Scientist: The target is an S100/CaBP-9k-type calcium binding subdomain domain-containing protein from Euteleosteomorpha.

Target sequence: MATKYSDLELAINSLVTEFHKAADNGPTMNTTQFQTMVSKQLPAFAKTVENEEGLGQVLQQMGVQSGQDISFENFWNLINKQAVGLFDTTHKDKSIKCNCVLQ

Starting binder: MEEENIEFIVSIMISAASEVLREFKKRGISTEDVEEAIEKDMSGENAEIAKKIIRMLLEALEQ

This is the structural model for those sequences.
Amino acid sequence: MATKYSDLELAINSLVTEFHKAADNGPTMNTTQFQTMVSKQLPAFAKTVENEEGLGQVLQQMGVQSGQDISFENFWNLINKQAVGLFDTTHKDKSIKCNCVLQ
Amino acid sequence: MEEENIEFIVSIMISAASEVLREFKKRGISTEDVEEAIEKDMSGENAEIAKKIIRMLLEALEQ
Repeated sequence: MATKYSDLELAINSLVTEFHKAADNGPTMNTTQFQTMVSKQLPAFAKTVENEEGLGQVLQQMGVQSGQDISFENFWNLINKQAVGLFDTTHKDKSIKCNCVLQ
Repeated sequence: MEEENIEFIVSIMISAASEVLREFKKRGISTEDVEEAIEKDMSGENAEIAKKIIRMLLEALEQ
């Protein structure tokens, strides 16, 4: 149980809070709000979404339908790729990868 | 350095989730037990996100 869940929950709450802030306290972001948020807060994707072609590709990968706003689930699809990359860089080779009971 | 930067929040979130997995590995706790524990400590959207993170990390380990 423990403090570890509290740290995880706090981080999740922060992420959800940042999404809603970018959406002007709405349930979804429009494309302009998304571009603004990415440009300031997701440097890995900032260059990609600067032009219409790159933005369209990112939205498609997130599962955003043409003409639709961006839900938290769509946003999570983007974050998921970023998160796996961070995990691979810092954790993959060692303590979690061994013959693990978490199957 | 309490941040509004999503990239930094994700790094903290991944570190916290990795610690949770590491502890469960030490204790021999199954994936089902981890998800059950998350559901008891968190509610609604937070619980679903936490479970997605845990599944994501477990899948990454299988590669």

Colleague: Every structure and binding effect discussed here is inferred by computation, not observed in an experiment.

Scientist: What happens with the binder swaps I6→T, V10→M and E45→L?

Colleague: On the binder's first helix, I6 nestles among target L15, E18, M37, Q41, L42 and F75, while V10 meets I79 and A83. E45, on the third helix, grazes target V16 and F72. Predicted affinity falls sharply, with no reliable binding position. Small, polar threonine may suit that largely greasy pocket poorly, though the other swaps could contribute.

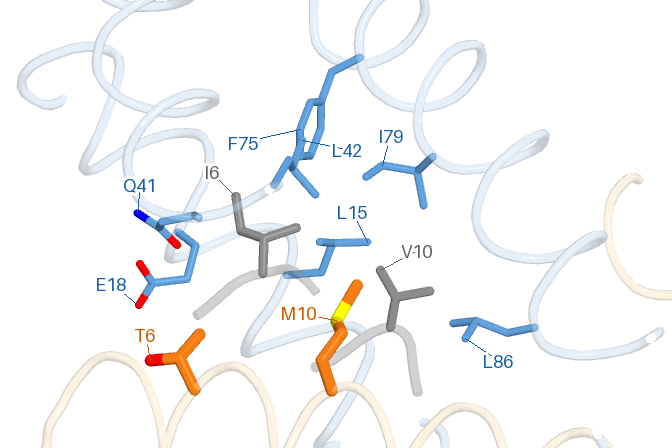
I6→T and V10→M are overlaid on the earlier pose near target L15, F75 and I79, with old side chains gray, new ones orange and target residues blue. Throughout, dashed lines are the polar contacts of just the one model drawn; the text counts only contacts that most of the models share.

Scientist: What about E4→L and I14→F in the starting design?

Colleague: E4, in the opening loop, brushes target E18, K21 and Q41; first-helix I14 rests against target A83 and F87. The modelled interaction is about unchanged, so neither swap stays. The binder shifts, and F14 meets target W76 and A83. Lost contacts from binder V10, M56 and A60 may offset whatever the larger ring adds.

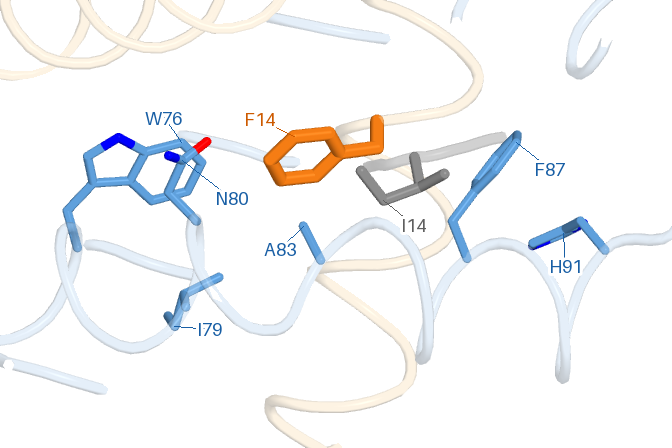
I14→F is shown with target W76, A83 and F87.

Scientist: And E7→A, I9→A and L57→I?

Colleague: In the first helix, E7 touches target P43 and hydrogen-bonds to Q82, and I9 lies against target S14 and L15. Third-helix L57 meets target F87. The modelled interaction gets much weaker, and the binder's placement becomes uncertain. Trimming to alanine plausibly removes useful packing and hydrogen bonding.

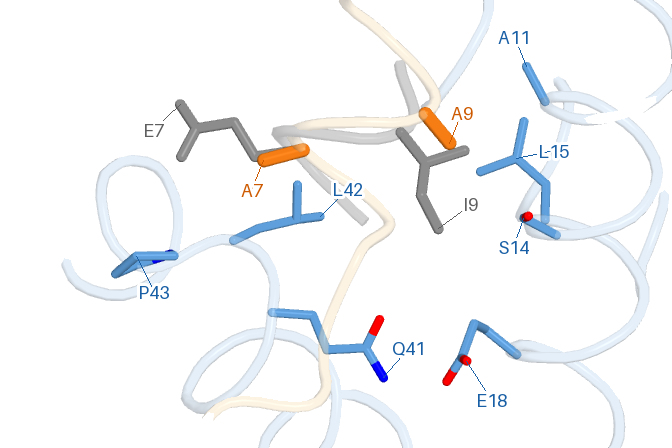
I9→A and E7→A appear beside target S14, L15 and P43.

Scientist: How does the design with E23→Q, I38→E and I53→H fare?

Colleague: First-helix E23 forms a salt bridge with target K4, second-helix I38 skims target Y5, and third-helix I53 sits against target I12 and W76. Predicted affinity falls steeply, leaving no dependable contacts to read. Polar groups replacing the isoleucines could disturb both fold and interface, and glutamine cannot keep the salt bridge.

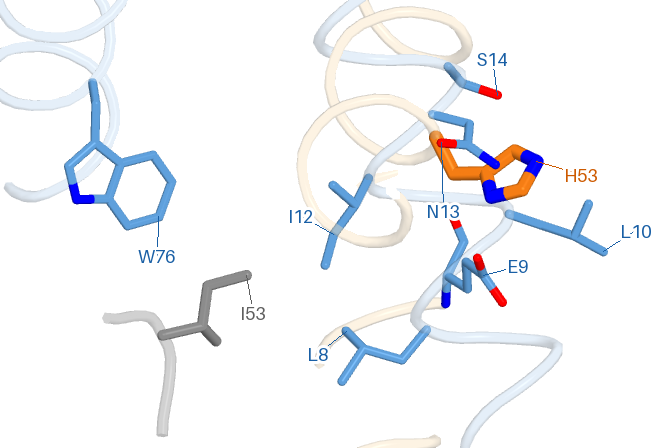
I53→H is overlaid on the earlier pose near target I12 and W76.

Scientist: What do M13→Q and A60→L do?

Colleague: M13, midway along the first helix, reaches target A11, I12, L15 and W76. A60, near the binder's end, touches target F87. The modelled interaction is far weaker, without a convincing arrangement. Glutamine's amide may be costly to bury in that nonpolar patch, or leucine may crowd its neighbours.

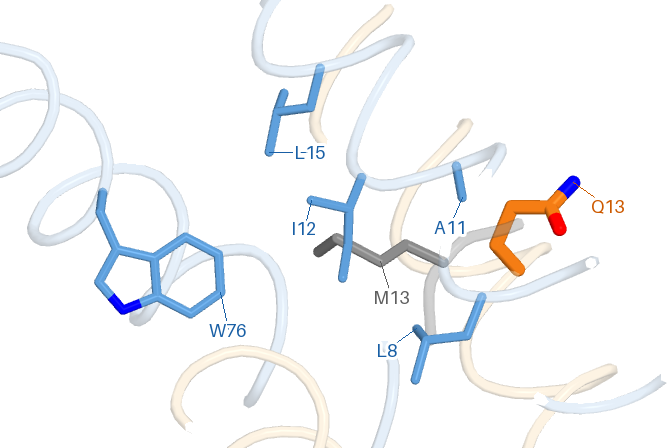
M13→Q is placed on the earlier pose among target A11, I12, L15 and W76.

Scientist: Suppose the swaps are I14→V and L57→M.

Colleague: Both old residues touch target F87, and I14 also meets A83. Predicted affinity holds roughly steady, so the start remains the best design so far. V14 contacts target A83, L86 and F87, and M57 keeps F87. This patch seems to accept some variation in hydrophobic shape.

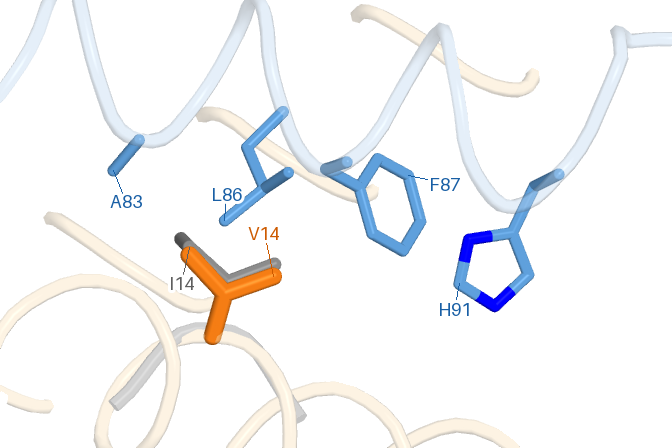
I14→V is shown beside target A83, L86 and F87.

Scientist: What about L21→S, N46→F and L58→M?

Colleague: Third-helix N46 touches target I12 and hydrogen-bonds to N13; binder L21 and L58 have no consistent target partners. Predicted affinity falls a long way, and no trustworthy complex emerges. Phenylalanine cannot supply that hydrogen bond, and serine might loosen the binder's own packing.

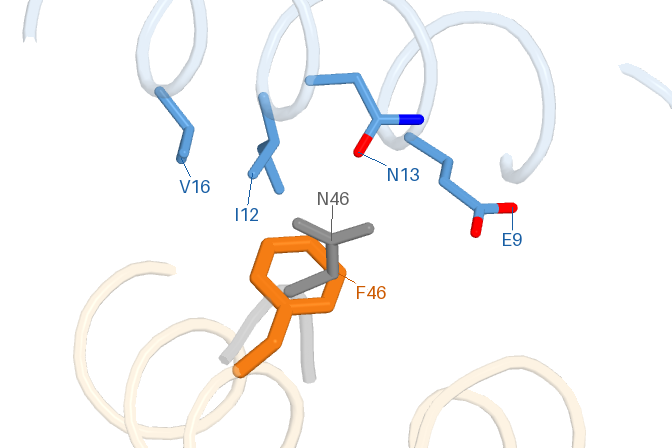
N46→F is overlaid on the earlier pose near target E9, I12 and N13.

Scientist: And M1→N, I49→L and L57→I?

Colleague: Binder M1 makes no lasting contact. On the third helix, I49 meets target I12 and F72, and L57 meets target F87. The modelled interaction gets stronger, making this the best design so far. L49 keeps its partners and adds target W76, I57 retains F87, and N1 stays free. Binder I6 gains a backbone-to-backbone hydrogen bond with target Q41, and V10 adds target L15 and Q82, although target I12 loses contact with binder M13, N46 and I53. Leucine's branching may fit the aromatic patch better, but its effect isn't isolated. The result also points to the alanines as the earlier trouble alongside L57→I.

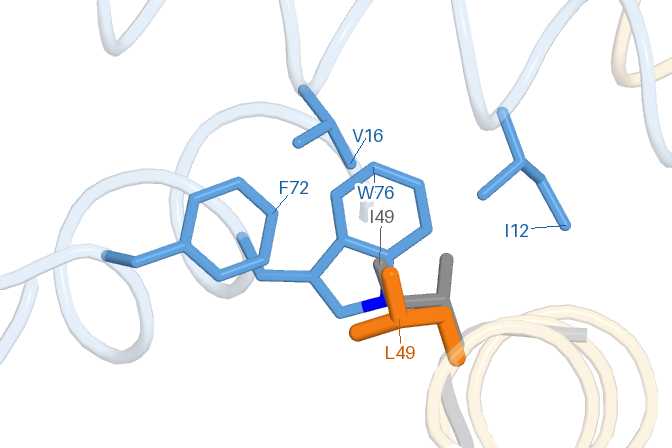
I49→L appears with target I12, F72 and W76.

Scientist: With those swaps carried forward, what do E23→D and D41→E bring?

Colleague: E23 now lies against the target's M1, and second-helix D41 against its Y5. Predicted affinity rises, and both swaps are kept. D23 touches target K4 and hydrogen-bonds to Y5, binder R27 also bonds to that tyrosine, and E41 still rests on it. The shorter acid at 23 may help organize polar contacts around Y5, outweighing the loss of hydrogen bonds from binder I6 to target Q41 and binder E7 to target Q82.

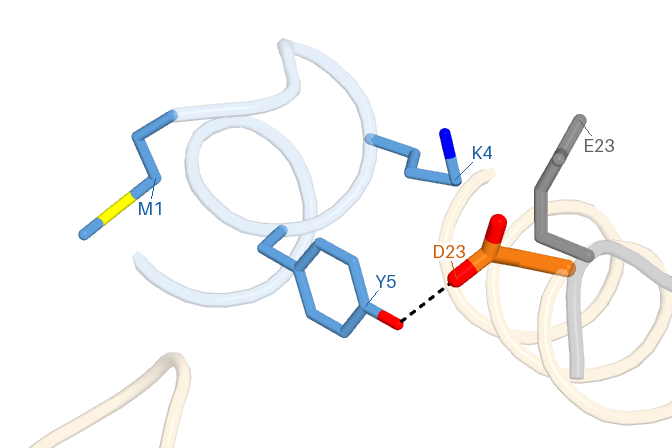
E23→D is shown with target M1, K4 and Y5.

Scientist: From there, what about I6→N and A60→W?

Colleague: I6 occupies the pocket lined by target M37, L42 and F75, while A60 only grazes target V84. The modelled interaction weakens greatly, and the binder finds no clear seat. Asparagine probably fills the hydrophobic pocket poorly, though bulky tryptophan could also clash.

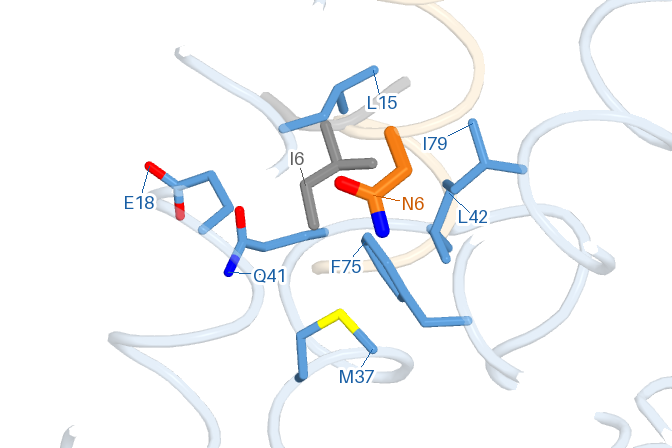
I6→N is placed on the earlier pose among target M37, L42 and F75.

Scientist: How about A16→L with I38→F?

Colleague: First-helix A16 sits against target D7 and L8; I38 has no regular target contact here. There is a large fall in predicted affinity, with no reliable geometry. Both swaps add bulk, so crowding at the interface or within the binder is plausible.

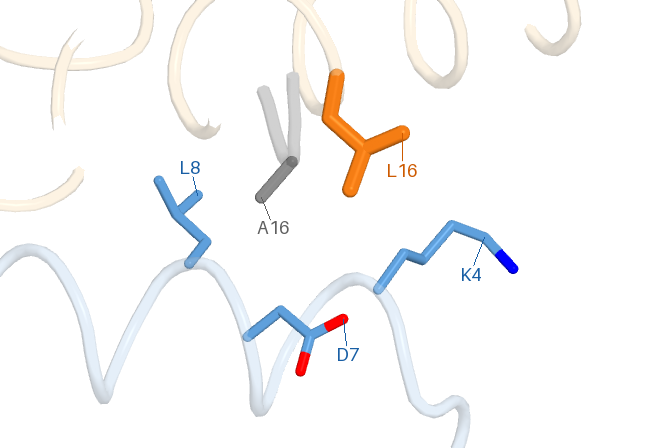
A16→L is overlaid on the earlier pose beside target K4, D7 and L8.

Scientist: What follows from M13→I, S18→R and D23→E?

Colleague: All are on the first helix. M13 touches target A11, L15 and W76, S18 meets target H91, and D23 engages target K4 and Y5. The modelled interaction gets far weaker. I13 trades target W76 for I12, and R18 lies against target F87. E23 keeps K4, but neither it nor binder R27 hydrogen-bonds to Y5. Losing methionine's reach and that polar network may outweigh the packing gained elsewhere.

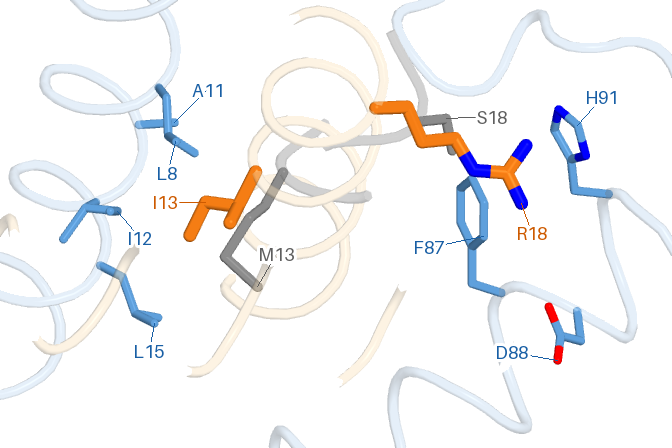
M13→I and S18→R appear with target A11, I12, L15, F87 and H91.

Scientist: And I14→L, N46→R and A50→Q?

Colleague: I14 contacts target A83 and F87, N46 now hydrogen-bonds to target E9 and N13, and third-helix A50 brushes target L8 and I12. Predicted affinity falls heavily, and the placement is unresolved. Arginine could be too long to reproduce asparagine's bonds despite the nearby acid, but the other swaps may matter too.

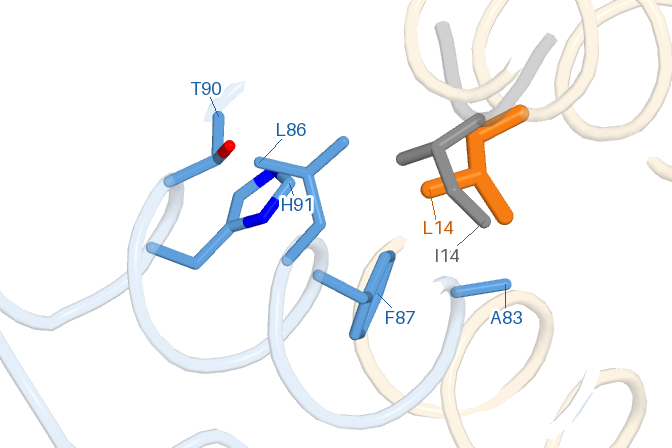
I14→L is shown near target A83, L86 and F87.

Scientist: What happens with I6→L and L49→A?

Colleague: I6 sits among target M37, L42 and F75, while L49 covers target I12, F72 and W76. The modelled interaction becomes much weaker, with no credible binding position. Alanine probably leaves the aromatic patch uncovered, so this doesn't establish whether leucine alone would be tolerated at 6.

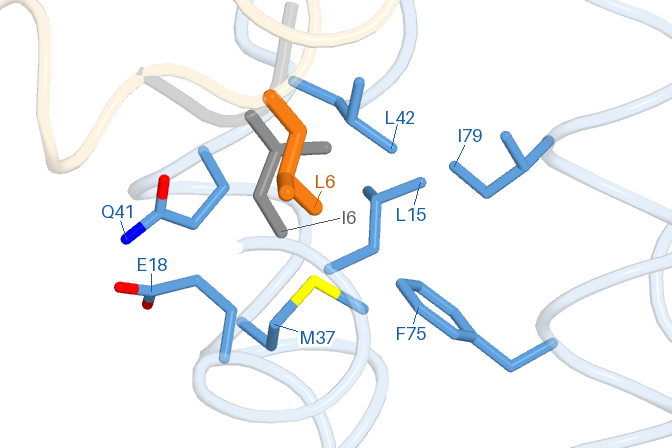
I6→L appears among target M37, L42 and F75.

Scientist: What about I6→T together with N46→K and L61→D?

Colleague: I6 fills the same pocket, N46 bonds to target E9 and N13, and L61, at the third helix's end, touches target F87, I96 and K97. Predicted affinity falls drastically, and new contacts can't be trusted. The swaps put polar groups on hydrophobic surfaces and replace a compact hydrogen-bonding residue, any of which could hurt.

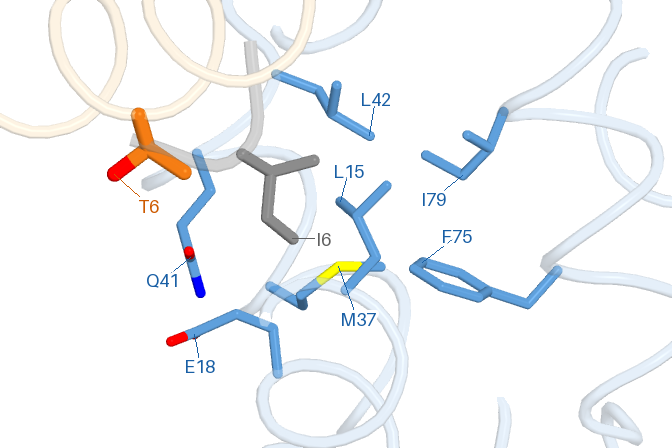
I6→T is overlaid on the earlier pose near target M37, Q41 and F75.

Scientist: How do E3→Y, V10→I and I53→L fare?

Colleague: Loop residue E3 skims target K40. V10 contacts target L15, I79, Q82, A83 and L86, and I53 now meets target N80. The modelled interaction gets stronger, and this becomes the best design so far. Y3 grazes target E18, I10 retains I79, Q82 and A83, and L53 stays on N80. Isoleucine might fill its space more snugly, but the contacts don't explain the gain.

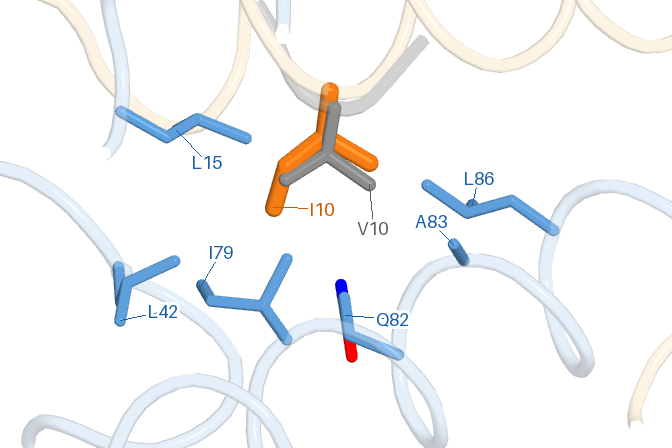
V10→I is shown with target I79, Q82 and A83.

Scientist: Building on that, what about E4→S, K52→E and M56→N?

Colleague: E4 brushes target E18 and Q41. On the third helix, K52 lies against target W76 and hydrogen-bonds to N77, while M56 touches target N80. Predicted affinity is essentially level, so these swaps are left behind. S4 meets target Q41, E52 keeps W76 without the N77 bond, and N56 hydrogen-bonds to N80, which binder L53 stops touching. Gains and losses may cancel.

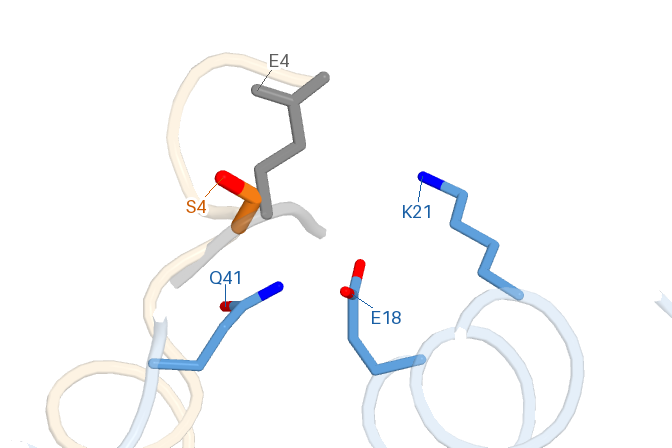
E4→S appears beside target E18, K21 and Q41.

Scientist: And A16→L paired with S18→V?

Colleague: A16 rests on target D7 and L8, and S18 hydrogen-bonds to target H91. Predicted affinity falls. L16 keeps the same partners, V18 meets target F87 instead, and binder M42 gains target Y5. Leucine's bulk reaches nothing new and valine lacks serine's hydroxyl, so either could be responsible.

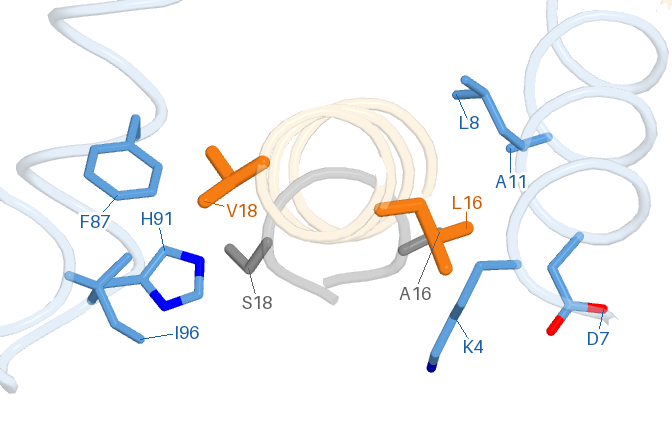
A16→L and S18→V are shown with target D7, L8, F87 and H91.

Scientist: What do E2→P, M56→N and L58→Y do?

Colleague: Loop residue E2 has no persistent partner, M56 touches target N80, and third-helix L58 now meets target V101. The modelled interaction gets weaker. N56 hydrogen-bonds to N80, but neither P2 nor Y58 holds a target contact. Binder D23 and R27 lose their bonds to target Y5, although binder I38 and M42 move against it. Losing those bonds and V101 may explain the decline, since M56→N also appears in a design that holds level.

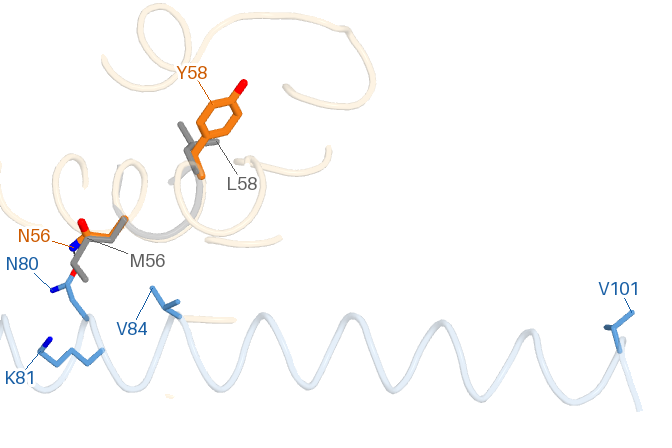
M56→N and L58→Y appear near target N80, V84 and V101.

Scientist: Which design is best overall?

Colleague: The one carrying M1→N, E3→Y, V10→I, E23→D, D41→E, I49→L, I53→L and L57→I. Its predicted affinity is far above the starting binder's, and its interface is modelled with confidence.

Final sequence: NEYENIEFIISIMISAASEVLRDFKKRGISTEDVEEAIEKEMSGENAELAKKLIRMILEALEQ

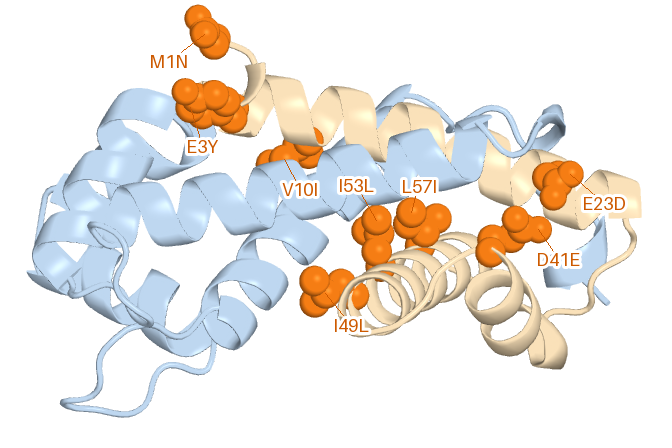
The whole final complex shows the target in pale blue and the binder in pale orange, with side chains that differ from the start as orange spheres.

Scientist: So what does this target want from a binder?

Colleague: The predictions favor a hydrophobic face along the binder's first helix: isoleucine at 6 against target M37, L42 and F75, at 9 against L15 and at 10 against I79 and A83, with methionine at 13 reaching W76. On the third helix, they favor leucine at 49 across target I12, F72 and W76. Binder positions 14, 57 and 61 cover target F87 with nonpolar side chains, with some latitude at 14 and 57.

Around that core, they favor specific hydrogen bonds: binder D23 and R27 to target Y5, binder N46 to target E9 and N13, and binder S18 to target H91. They disfavor polar residues at 6 or 13, alanine at 9 or 49, and larger side chains at 16 or 46. Because the swaps come in groups, each preference is an inference, but the favored pattern is closely fitted hydrophobic packing bordered by polar side chains of suitable length.